# Sequence variation in an antibody Fv against an HTH arsR-type domain-containing protein

The surface that the antibody covers on its target, an HTH arsR-type domain-containing protein, is mostly helical, with adjoining loops, and mixes aromatic side chains with charges of both signs. All structures and mutational effects described here are inferred by computation rather than measured.

Target sequence: MKEIKLYNQSTPQSFQIYEKKFKALADQKRLHILYELCQRGETCVCDLTGFLELPQSKLSYHLKLLLDANLIKKETKGTWSYYDINKKEVDALLSEQLCCIFRPMS

Starting Fv: VH: QVQLVQSGAEVKKPGASVKVSCKAFGYTFTIHKIHWVRQAPGQGLEWVGWINILFGTTNYAQKFQGRVTMTRDTSISTAYMELSRLRSDDTAVYYCARELLVKGGSTALDYWGQGTMVTVSS VL: DIQMTQSPSSVSASVGDRVTIACRASQSVRNHLNWYQQRPGKAPQLLIYAASTLHSGVPSRFSGSGSGTDFTLTINSLQPEDFATYYCQQSRGGRATFGGGTKLEIK

Here is the predicted structure of the unmutated complex.
Amino acid sequence: MKEIKLYNQSTPQSFQIYEKKFKALADQKRLHILYELCQRGETCVCDLTGFLELPQSKLSYHLKLLLDANLIKKETKGTWSYYDINKKEVDALLSEQLCCIFRPMS
Amino acid sequence: QVQLVQSGAEVKKPGASVKVSCKAFGYTFTIHKIHWVRQAPGQGLEWVGWINILFGTTNYAQKFQGRVTMTRDTSISTAYMELSRLRSDDTAVYYCARELLVKGGSTALDYWGQGTMVTVSS
Amino acid sequence: DIQMTQSPSSVSASVGDRVTIACRASQSVRNHLNWYQQRPGKAPQLLIYAASTLHSGVPSRFSGSGSGTDFTLTINSLQPEDFATYYCQQSRGGRATFGGGTKLEIK
Repeated sequence: MKEIKLYNQSTPQSFQIYEKKFKALADQKRLHILYELCQRGETCVCDLTGFLELPQSKLSYHLKLLLDANLIKKETKGTWSYYDINKKEVDALLSEQLCCIFRPMS
Repeated sequence: QVQLVQSGAEVKKPGASVKVSCKAFGYTFTIHKIHWVRQAPGQGLEWVGWINILFGTTNYAQKFQGRVTMTRDTSISTAYMELSRLRSDDTAVYYCARELLVKGGSTALDYWGQGTMVTVSS
Repeated sequence: DIQMTQSPSSVSASVGDRVTIACRASQSVRNHLNWYQQRPGKAPQLLIYAASTLHSGVPSRFSGSGSGTDFTLTINSLQPEDFATYYCQQSRGGRATFGGGTKLEIK
């Protein structure tokens, strides 16, 4: 059995970071956004509005919450914003079993 | 082995409704969207909309908004399309089709049902 | 919504010929463009997705190219089974629009 070492000491700032991440996950529309990004990879905001059936202003609100929680990444290419899952952060936050809800069955 | 099997032909009068079923086989039903596409006799393909099976959300072509309802029953791996207030120009073959899972955001329809002829006549 | 203009509406060709079918979008669809083949009395079948990627089992004589607004389907060395109607379809924004179709006839 591999030894597991716990170096993390919980602090008020550490809890604030995790609170932000879990609050960002606690919404069906944001879970749906993460699901679509996991299925499709990097996606233009113009496509996400259609997939989620949300006006861009409401979609932008949800994307900002996910960005601020570091669960997704943003890249601007010309006039378009592209979003993708922050795979490292999501994998670090969620167990492999929970991450399966965002991955295609293969 | 992936297969979509649709309900049989329907003959309807103007003003009626029709509900077409599409039963899925050979894959995990919930992870692929189902699209509906129709084709009037001698005409091209016309997109009606899709349903996200996992979330139950839908997206309809503007032409059909207010007249179409797409639903599913995951316990029997079946998708449905109901079109109301039928007109003679709704006469068409209605196909269900599975959305291909593709990285990069592109979507395509990789498996199609056999089609269901809906005839609207007085 | 995005309009798709497909040309020509029909083409006559012989076995062994090379045929090119064009599809133009009213605004950029990036690479979100798919091609389908429909034989008479049958459901459509996917040929190419993401502008240029061949679907599994599609012969290599089919190829797709283009991005943005202008796309082409090319069939090299036509075979008897290739005489059918071909449709392009864009999928930008989670919505879909088909081109009007191109009927490929023998002769």

Numbering runs sequentially along each chain. In the starting model, CDR-H2 lies against target His32, Tyr35 and Phe51, CDR-H3 meets target Gln39 and Arg40, and the light chain faces target Asp47. Each candidate is made from, and compared with, the best design so far, termed the baseline.

1. Light-chain Arg30Tyr replaces a CDR-L1 arginine that rests against target Cys44 and forms a salt bridge with target Asp47. In silico, the mutation should lower affinity, and it is not kept. No reliable pose emerges, but tyrosine cannot supply the positive charge that pairs with the aspartate, a likely cause.

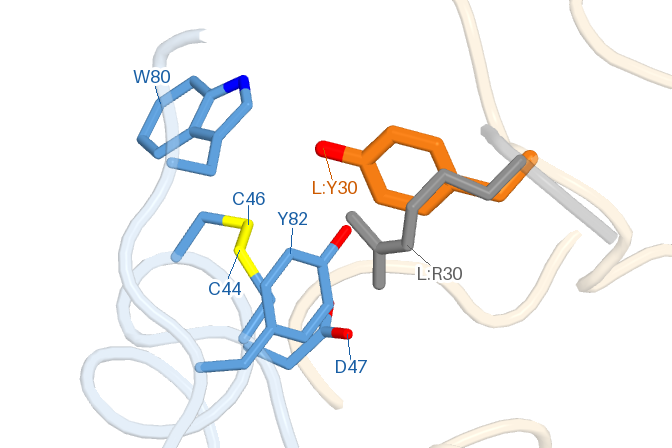
Light-chain Arg30Tyr, with the old side chain in gray, the new one in orange, and target residues including Cys44 and Asp47 in blue. Throughout, dashed lines are the polar contacts of just the one model drawn; the text follows the consensus of the predictions, so the two can differ.

2. Heavy-chain Leu54Asn puts an amide in CDR-H2 where leucine lies against target Tyr35. As a result, predicted affinity is lost, and leucine stays. The pose is uncertain, though a polar amide is presumably a poorer partner for the aromatic ring.

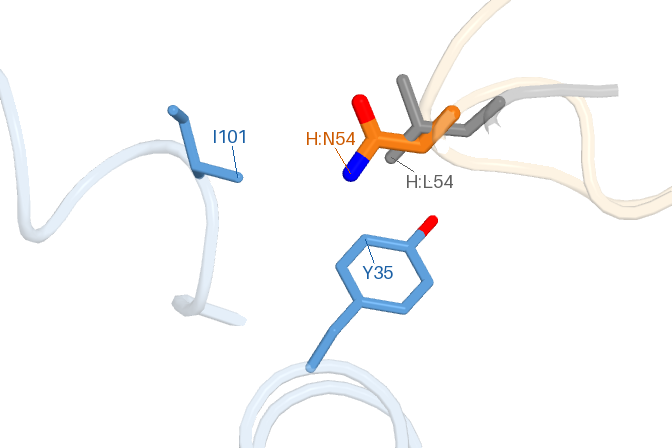
Heavy-chain Leu54Asn beside target Tyr35 and Ile101.

3. Heavy-chain Phe55Asp alters the next CDR-H2 residue, whose ring contacts target His32 and Tyr35. Modeling suggests that the binder loses much affinity, so the baseline stands. The variant cannot be placed confidently; a short carboxylate probably forfeits the ring packing and is costly to bury.

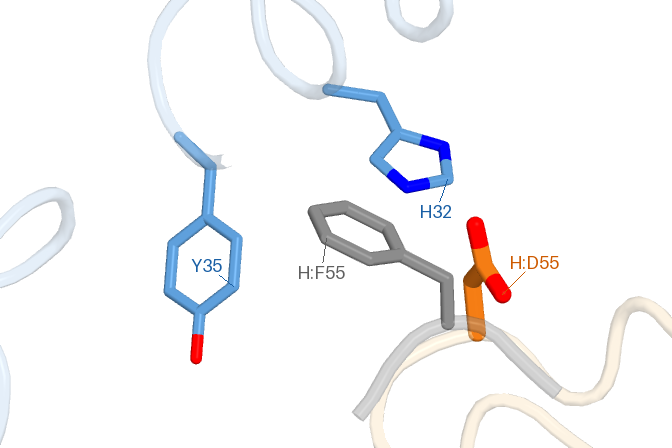
Heavy-chain Phe55Asp, laid onto the baseline pose, with target His32 and Tyr35.

4. Heavy-chain Leu54Tyr exchanges the leucine against target Tyr35 for an aromatic residue. When introduced, it impairs predicted binding and is set aside. The new contacts are unresolved, but together with the asparagine result this suggests that the site prefers a nonpolar side chain of moderate size.

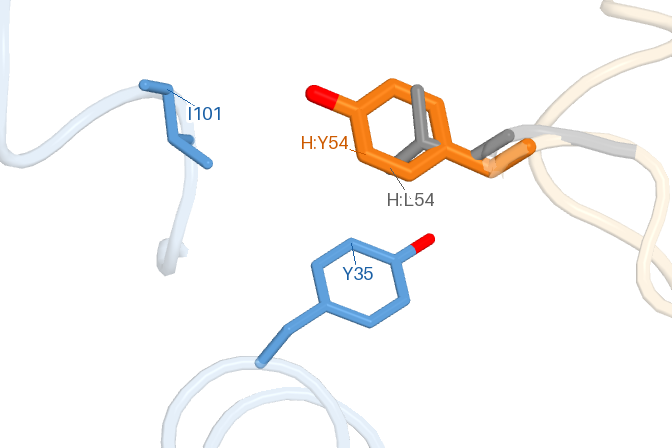
Heavy-chain Leu54Tyr beside target Tyr35 and Ile101.

5. Heavy-chain Lys103Gln neutralizes a CDR-H3 lysine that only grazes target Arg40. The variant is expected to bind far less strongly, and lysine is retained. No dependable pose is obtained, and the faint original contact does not explain so large a loss.

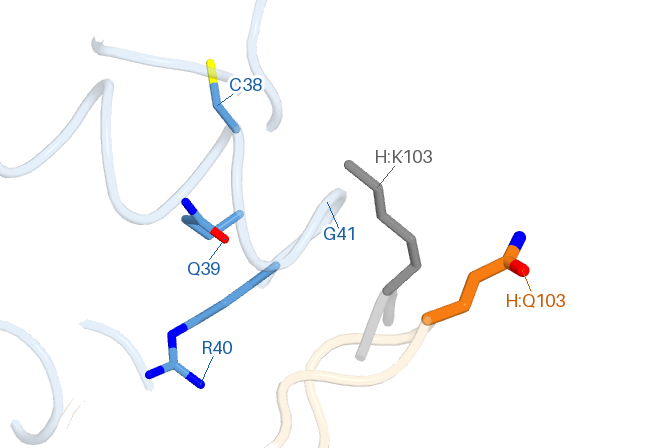
Heavy-chain Lys103Gln near target Gln39 and Arg40.

6. Heavy-chain Lys103Pro places proline at the same position on the edge of target Arg40. Computed binding worsens, leaving the baseline unchanged. The pose is again uncertain. Since both a flexible amide and a rigid ring fall short, the charge or reach of lysine may matter.

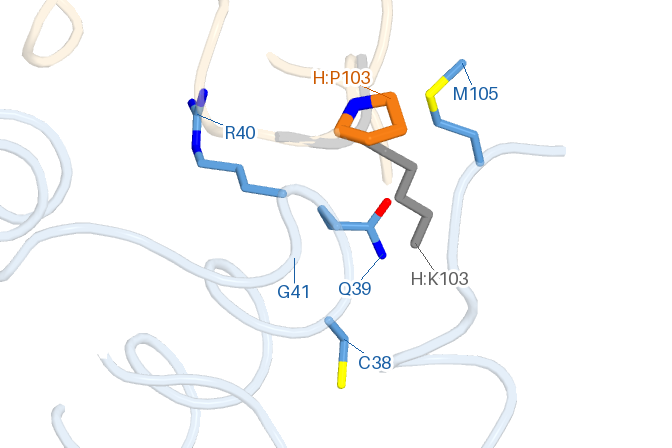
Heavy-chain Lys103Pro near target Gln39, Arg40 and Met105.

7. Heavy-chain Thr57Val swaps a hydroxyl for a methyl group in a CDR-H2 residue that brushes target His32. In silico, this should raise affinity, and the candidate becomes the baseline. Valine packs against target His32 and Glu53, suggesting that a nonpolar group of similar shape settles more readily between them.

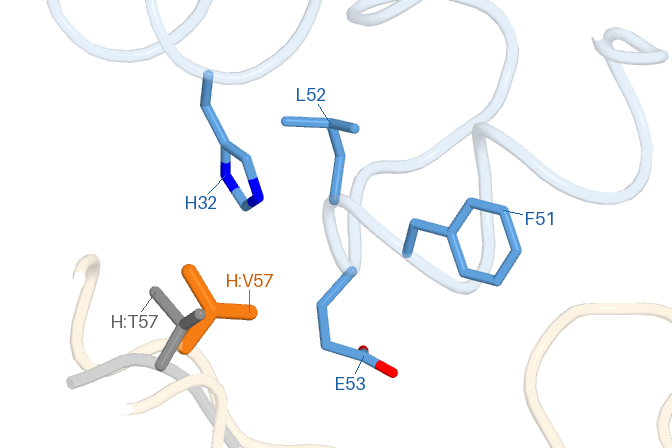
Heavy-chain Thr57Val with target His32, Phe51, Leu52 and Glu53.

8. Light-chain Gly94Met adds a long side chain to a CDR-L3 position in marginal contact with target Asp47 and Phe51. Much predicted affinity is lost as a result, and glycine stays. No trustworthy pose is available; methionine may lack room, or the loop may need the backbone freedom of glycine.

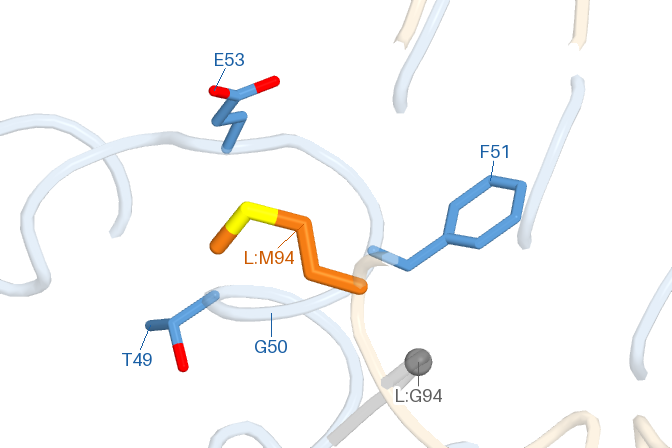
Light-chain Gly94Met near target Gly50, Phe51 and Glu53.

9. Light-chain Arg92Glu reverses the charge of a CDR-L3 residue that scarcely reaches target Asp47 and Trp80. Modeling suggests that the binder gains affinity, and the mutation is carried forward. The glutamate lies near the like charge of target Asp47, normally an unfavorable arrangement, so the contacts do not account for the gain.

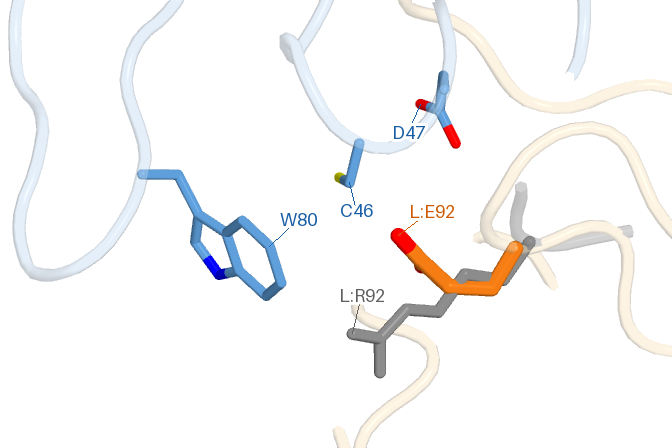
Light-chain Arg92Glu with target Cys46, Asp47 and Trp80.

10. Heavy-chain Gly105Ser and Ser106Asn change CDR-H3, where the glycine lightly touches target Arg40 and Phe51 and the serine has no stable target contact. Introduced together, they improve predicted binding, and both enter the baseline. The new serine hydrogen-bonds to target Asp47 and packs against it and Phe51, while the asparagine grazes target Arg40. Heavy-chain Gly104 gains a backbone hydrogen bond to that arginine, and light-chain Arg30 loses its packing with target Cys44. This comparison alone cannot divide the credit.

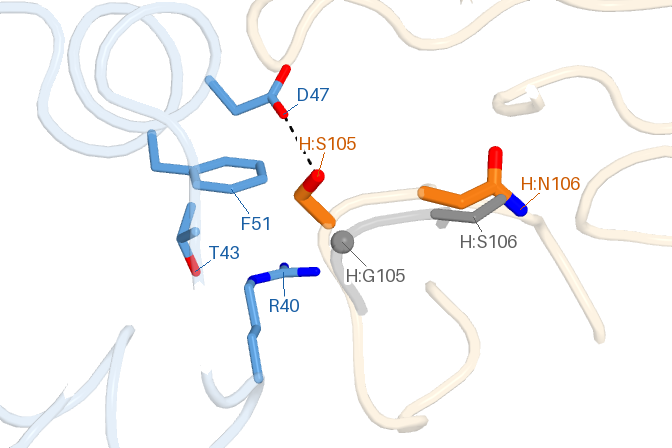
Heavy-chain Gly105Ser and Ser106Asn with target Arg40, Asp47 and Phe51.

11. Heavy-chain Ser105Gly removes the serine contacting target Asp47 and Phe51 while leaving heavy-chain Asn106 in place. The variant is predicted to bind more strongly and becomes the baseline. Glycine only skims the target, but heavy-chain Lys103 now hydrogen-bonds to the backbone of target Gln39, the Asn106 backbone bonds to target Arg40, and light-chain Arg30 again meets target Cys44. Glycine probably lets the loop seat better. Because this design differs from candidate 9 only by Ser106Asn, that mutation is favorable by itself.

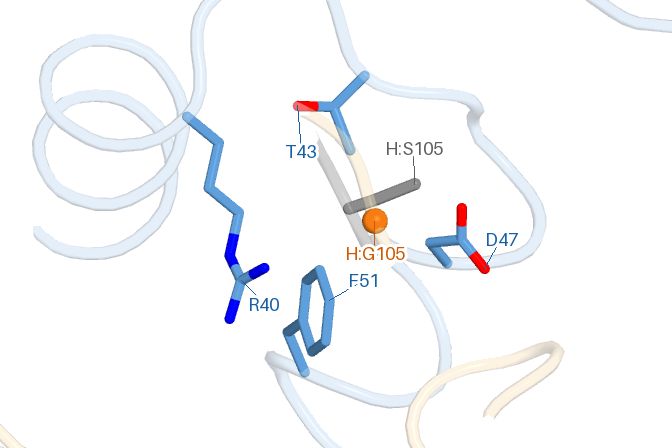
Heavy-chain Ser105Gly with target Arg40, Asp47 and Phe51.

12. Heavy-chain Asn52Asp puts a charge on a CDR-H2 residue that hydrogen-bonds to target His32. Modeled binding holds, and the baseline is unchanged. The aspartate loses that bond and sits near the negative charge of target Glu36, while the bond from heavy-chain Asn106 to target Arg40 disappears. Why these changes cost so little is unclear.

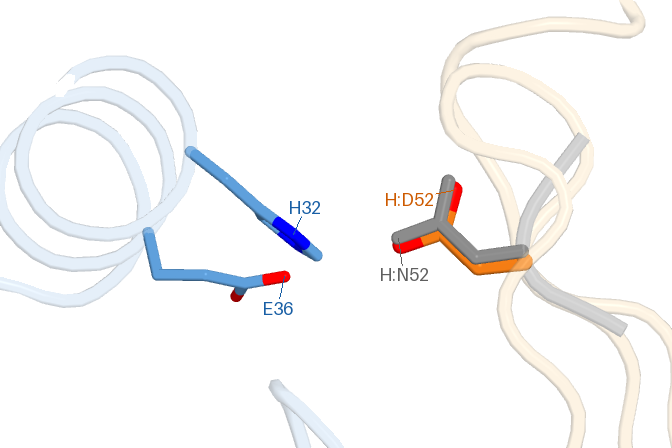
Heavy-chain Asn52Asp beside target His32 and Glu36.

13. Light-chain His32Arg lengthens a CDR-L1 residue that, in this baseline, makes only slight contact with target Asp47. In silico, it should lower affinity sharply, so histidine remains. Arginine forms a salt bridge with the aspartate and heavy-chain Asn59 gains a hydrogen bond to target Glu53, but light-chain Arg30 loses its packing against target Cys44. The two arginines may crowd each other around one carboxylate.

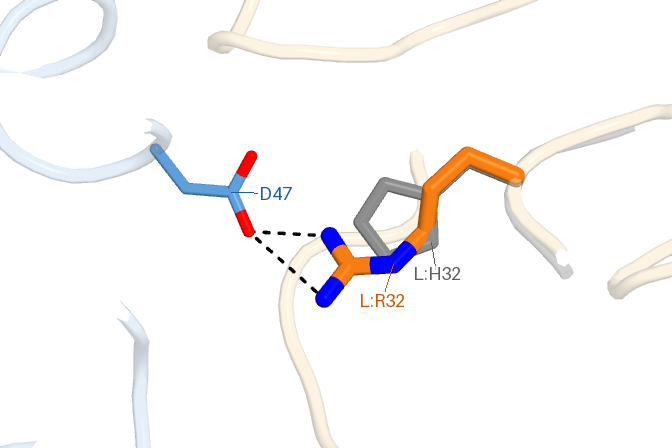
Light-chain His32Arg beside target Asp47.

14. Heavy-chain Gly104Gln adds a side chain where the CDR-H3 backbone hydrogen-bonds to both the backbone and the side chain of target Arg40. As a result, a great deal of computed affinity is lost, and the mutation is dropped. Only the bond between backbones survives, which suggests that the full interaction needs a conformation most accessible to glycine.

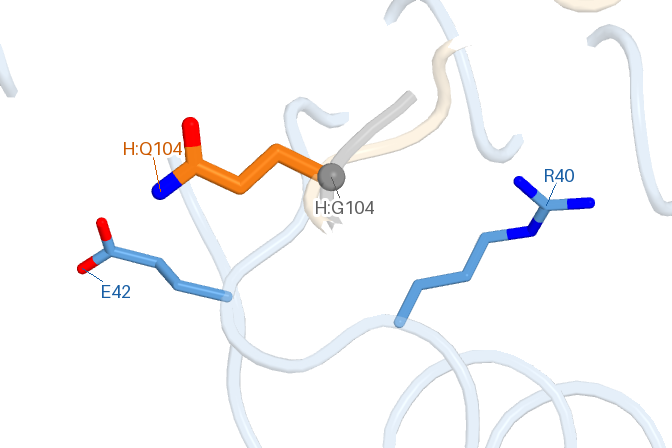
Heavy-chain Gly104Gln with target Arg40 and Glu42.

15. Heavy-chain Asn106Asp converts amide to carboxylate in a CDR-H3 residue whose backbone bonds to target Arg40. Modeling suggests that the binder retains its affinity, and the baseline keeps asparagine. The bond persists, plausibly because these similarly shaped side chains support the same loop conformation.

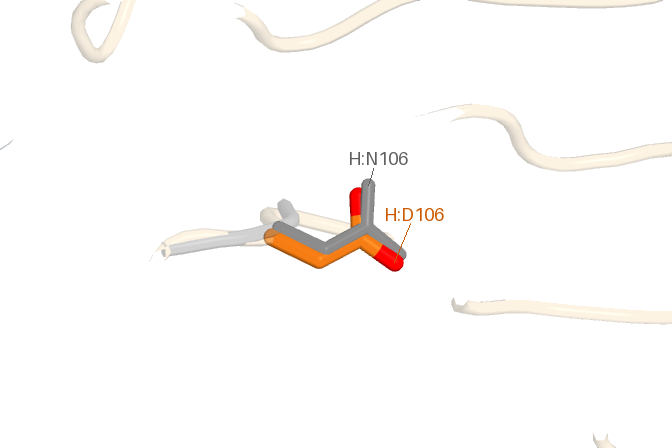
Heavy-chain Asn106Asp, with no target residue close enough to be drawn.

16. Heavy-chain Trp50Leu shrinks a CDR-H2 residue that covers target Gly50 and Phe51. In this binder it impairs predicted binding and is not adopted. Leucine makes no lasting target contact, probably because it lacks the reach of the indole ring. Elsewhere, heavy-chain Asn59 gains a hydrogen bond to target Glu53, and light-chain Arg30 no longer packs against target Cys44.

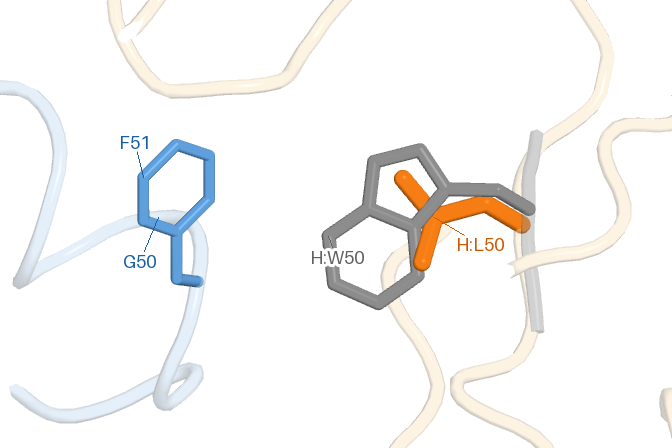
Heavy-chain Trp50Leu with target Gly50 and Phe51.

17. Heavy-chain Glu99Asp shortens the CDR-H3 acid that forms a salt bridge with target Arg40. The variant is expected to bind about as strongly, and glutamate stays. Aspartate hardly reaches the arginine, so the bridge may contribute little, or a nearby negative charge may suffice.

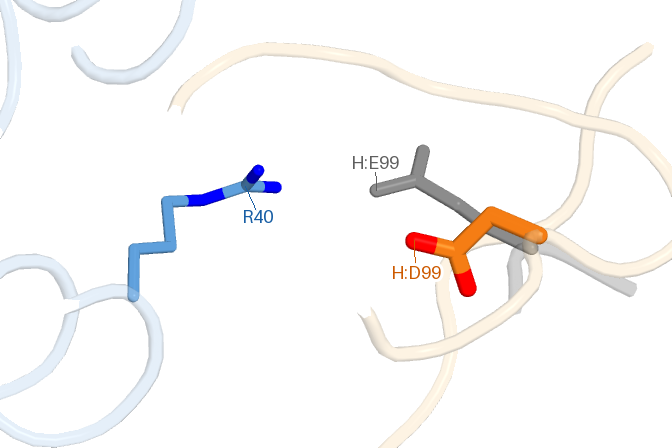
Heavy-chain Glu99Asp beside target Arg40.

18. Heavy-chain Phe55Ile and light-chain Gly94Ala alter, respectively, the ring against target His32 and Tyr35 and the glycine bordering target Asp47, Gly50 and Phe51. Predicted binding worsens greatly, and neither is kept. The pose is unreliable, and neither mutation can be blamed separately, although both positions are sensitive in earlier candidates.

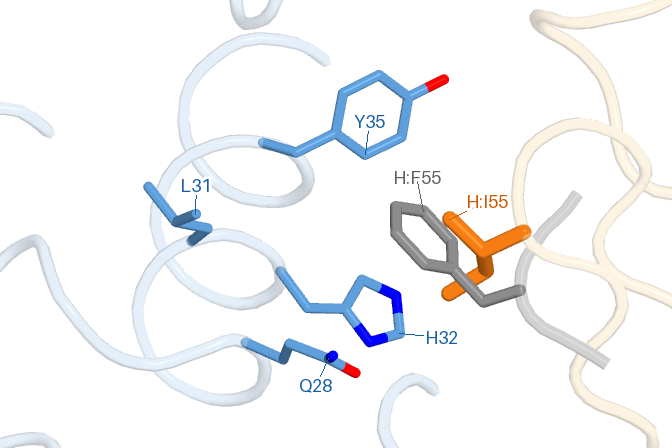
Heavy-chain Phe55Ile with target Gln28, Leu31, His32 and Tyr35.

The best design overall is candidate 11, which carries heavy-chain Thr57Val and Ser106Asn with light-chain Arg92Glu. Its interface is modeled with confidence, and it is predicted to bind far better than the starting Fv.

Final Fv: VH: QVQLVQSGAEVKKPGASVKVSCKAFGYTFTIHKIHWVRQAPGQGLEWVGWINILFGVTNYAQKFQGRVTMTRDTSISTAYMELSRLRSDDTAVYYCARELLVKGGNTALDYWGQGTMVTVSS VL: DIQMTQSPSSVSASVGDRVTIACRASQSVRNHLNWYQQRPGKAPQLLIYAASTLHSGVPSRFSGSGSGTDFTLTINSLQPEDFATYYCQQSEGGRATFGGGTKLEIK

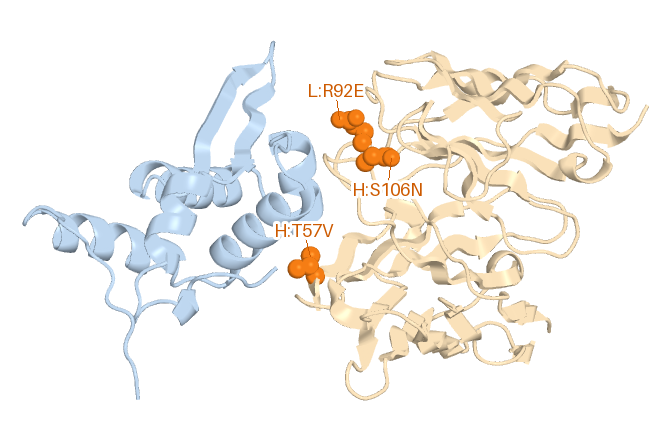
The final complex, with the target in pale blue, the binder in pale orange, and side chains that differ from the start as orange spheres.

The predictions favor a nonpolar CDR-H2 face: heavy-chain Trp50 over target Gly50 and Phe51, heavy-chain Leu54 and Phe55 on the helix bearing target His32 and Tyr35, and heavy-chain Val57 against target His32 and Glu53. Around target Gln39 and Arg40, they favor a loop rich in backbone hydrogen bonds, with heavy-chain Lys103, glycines at 104 and 105, and asparagine or aspartate at 106. Heavy-chain positions 52 and 99 also tolerate aspartate. Near target Asp47, the preferred light-chain residues are Arg30, His32, Gly94 and, for reasons the contacts leave open, Glu92. The predictions argue against polar replacements at heavy-chain 54 and 55, trimming heavy-chain Trp50 to leucine, adding side chains to these loop glycines, or placing a further arginine at light-chain 32, even though it makes a salt bridge.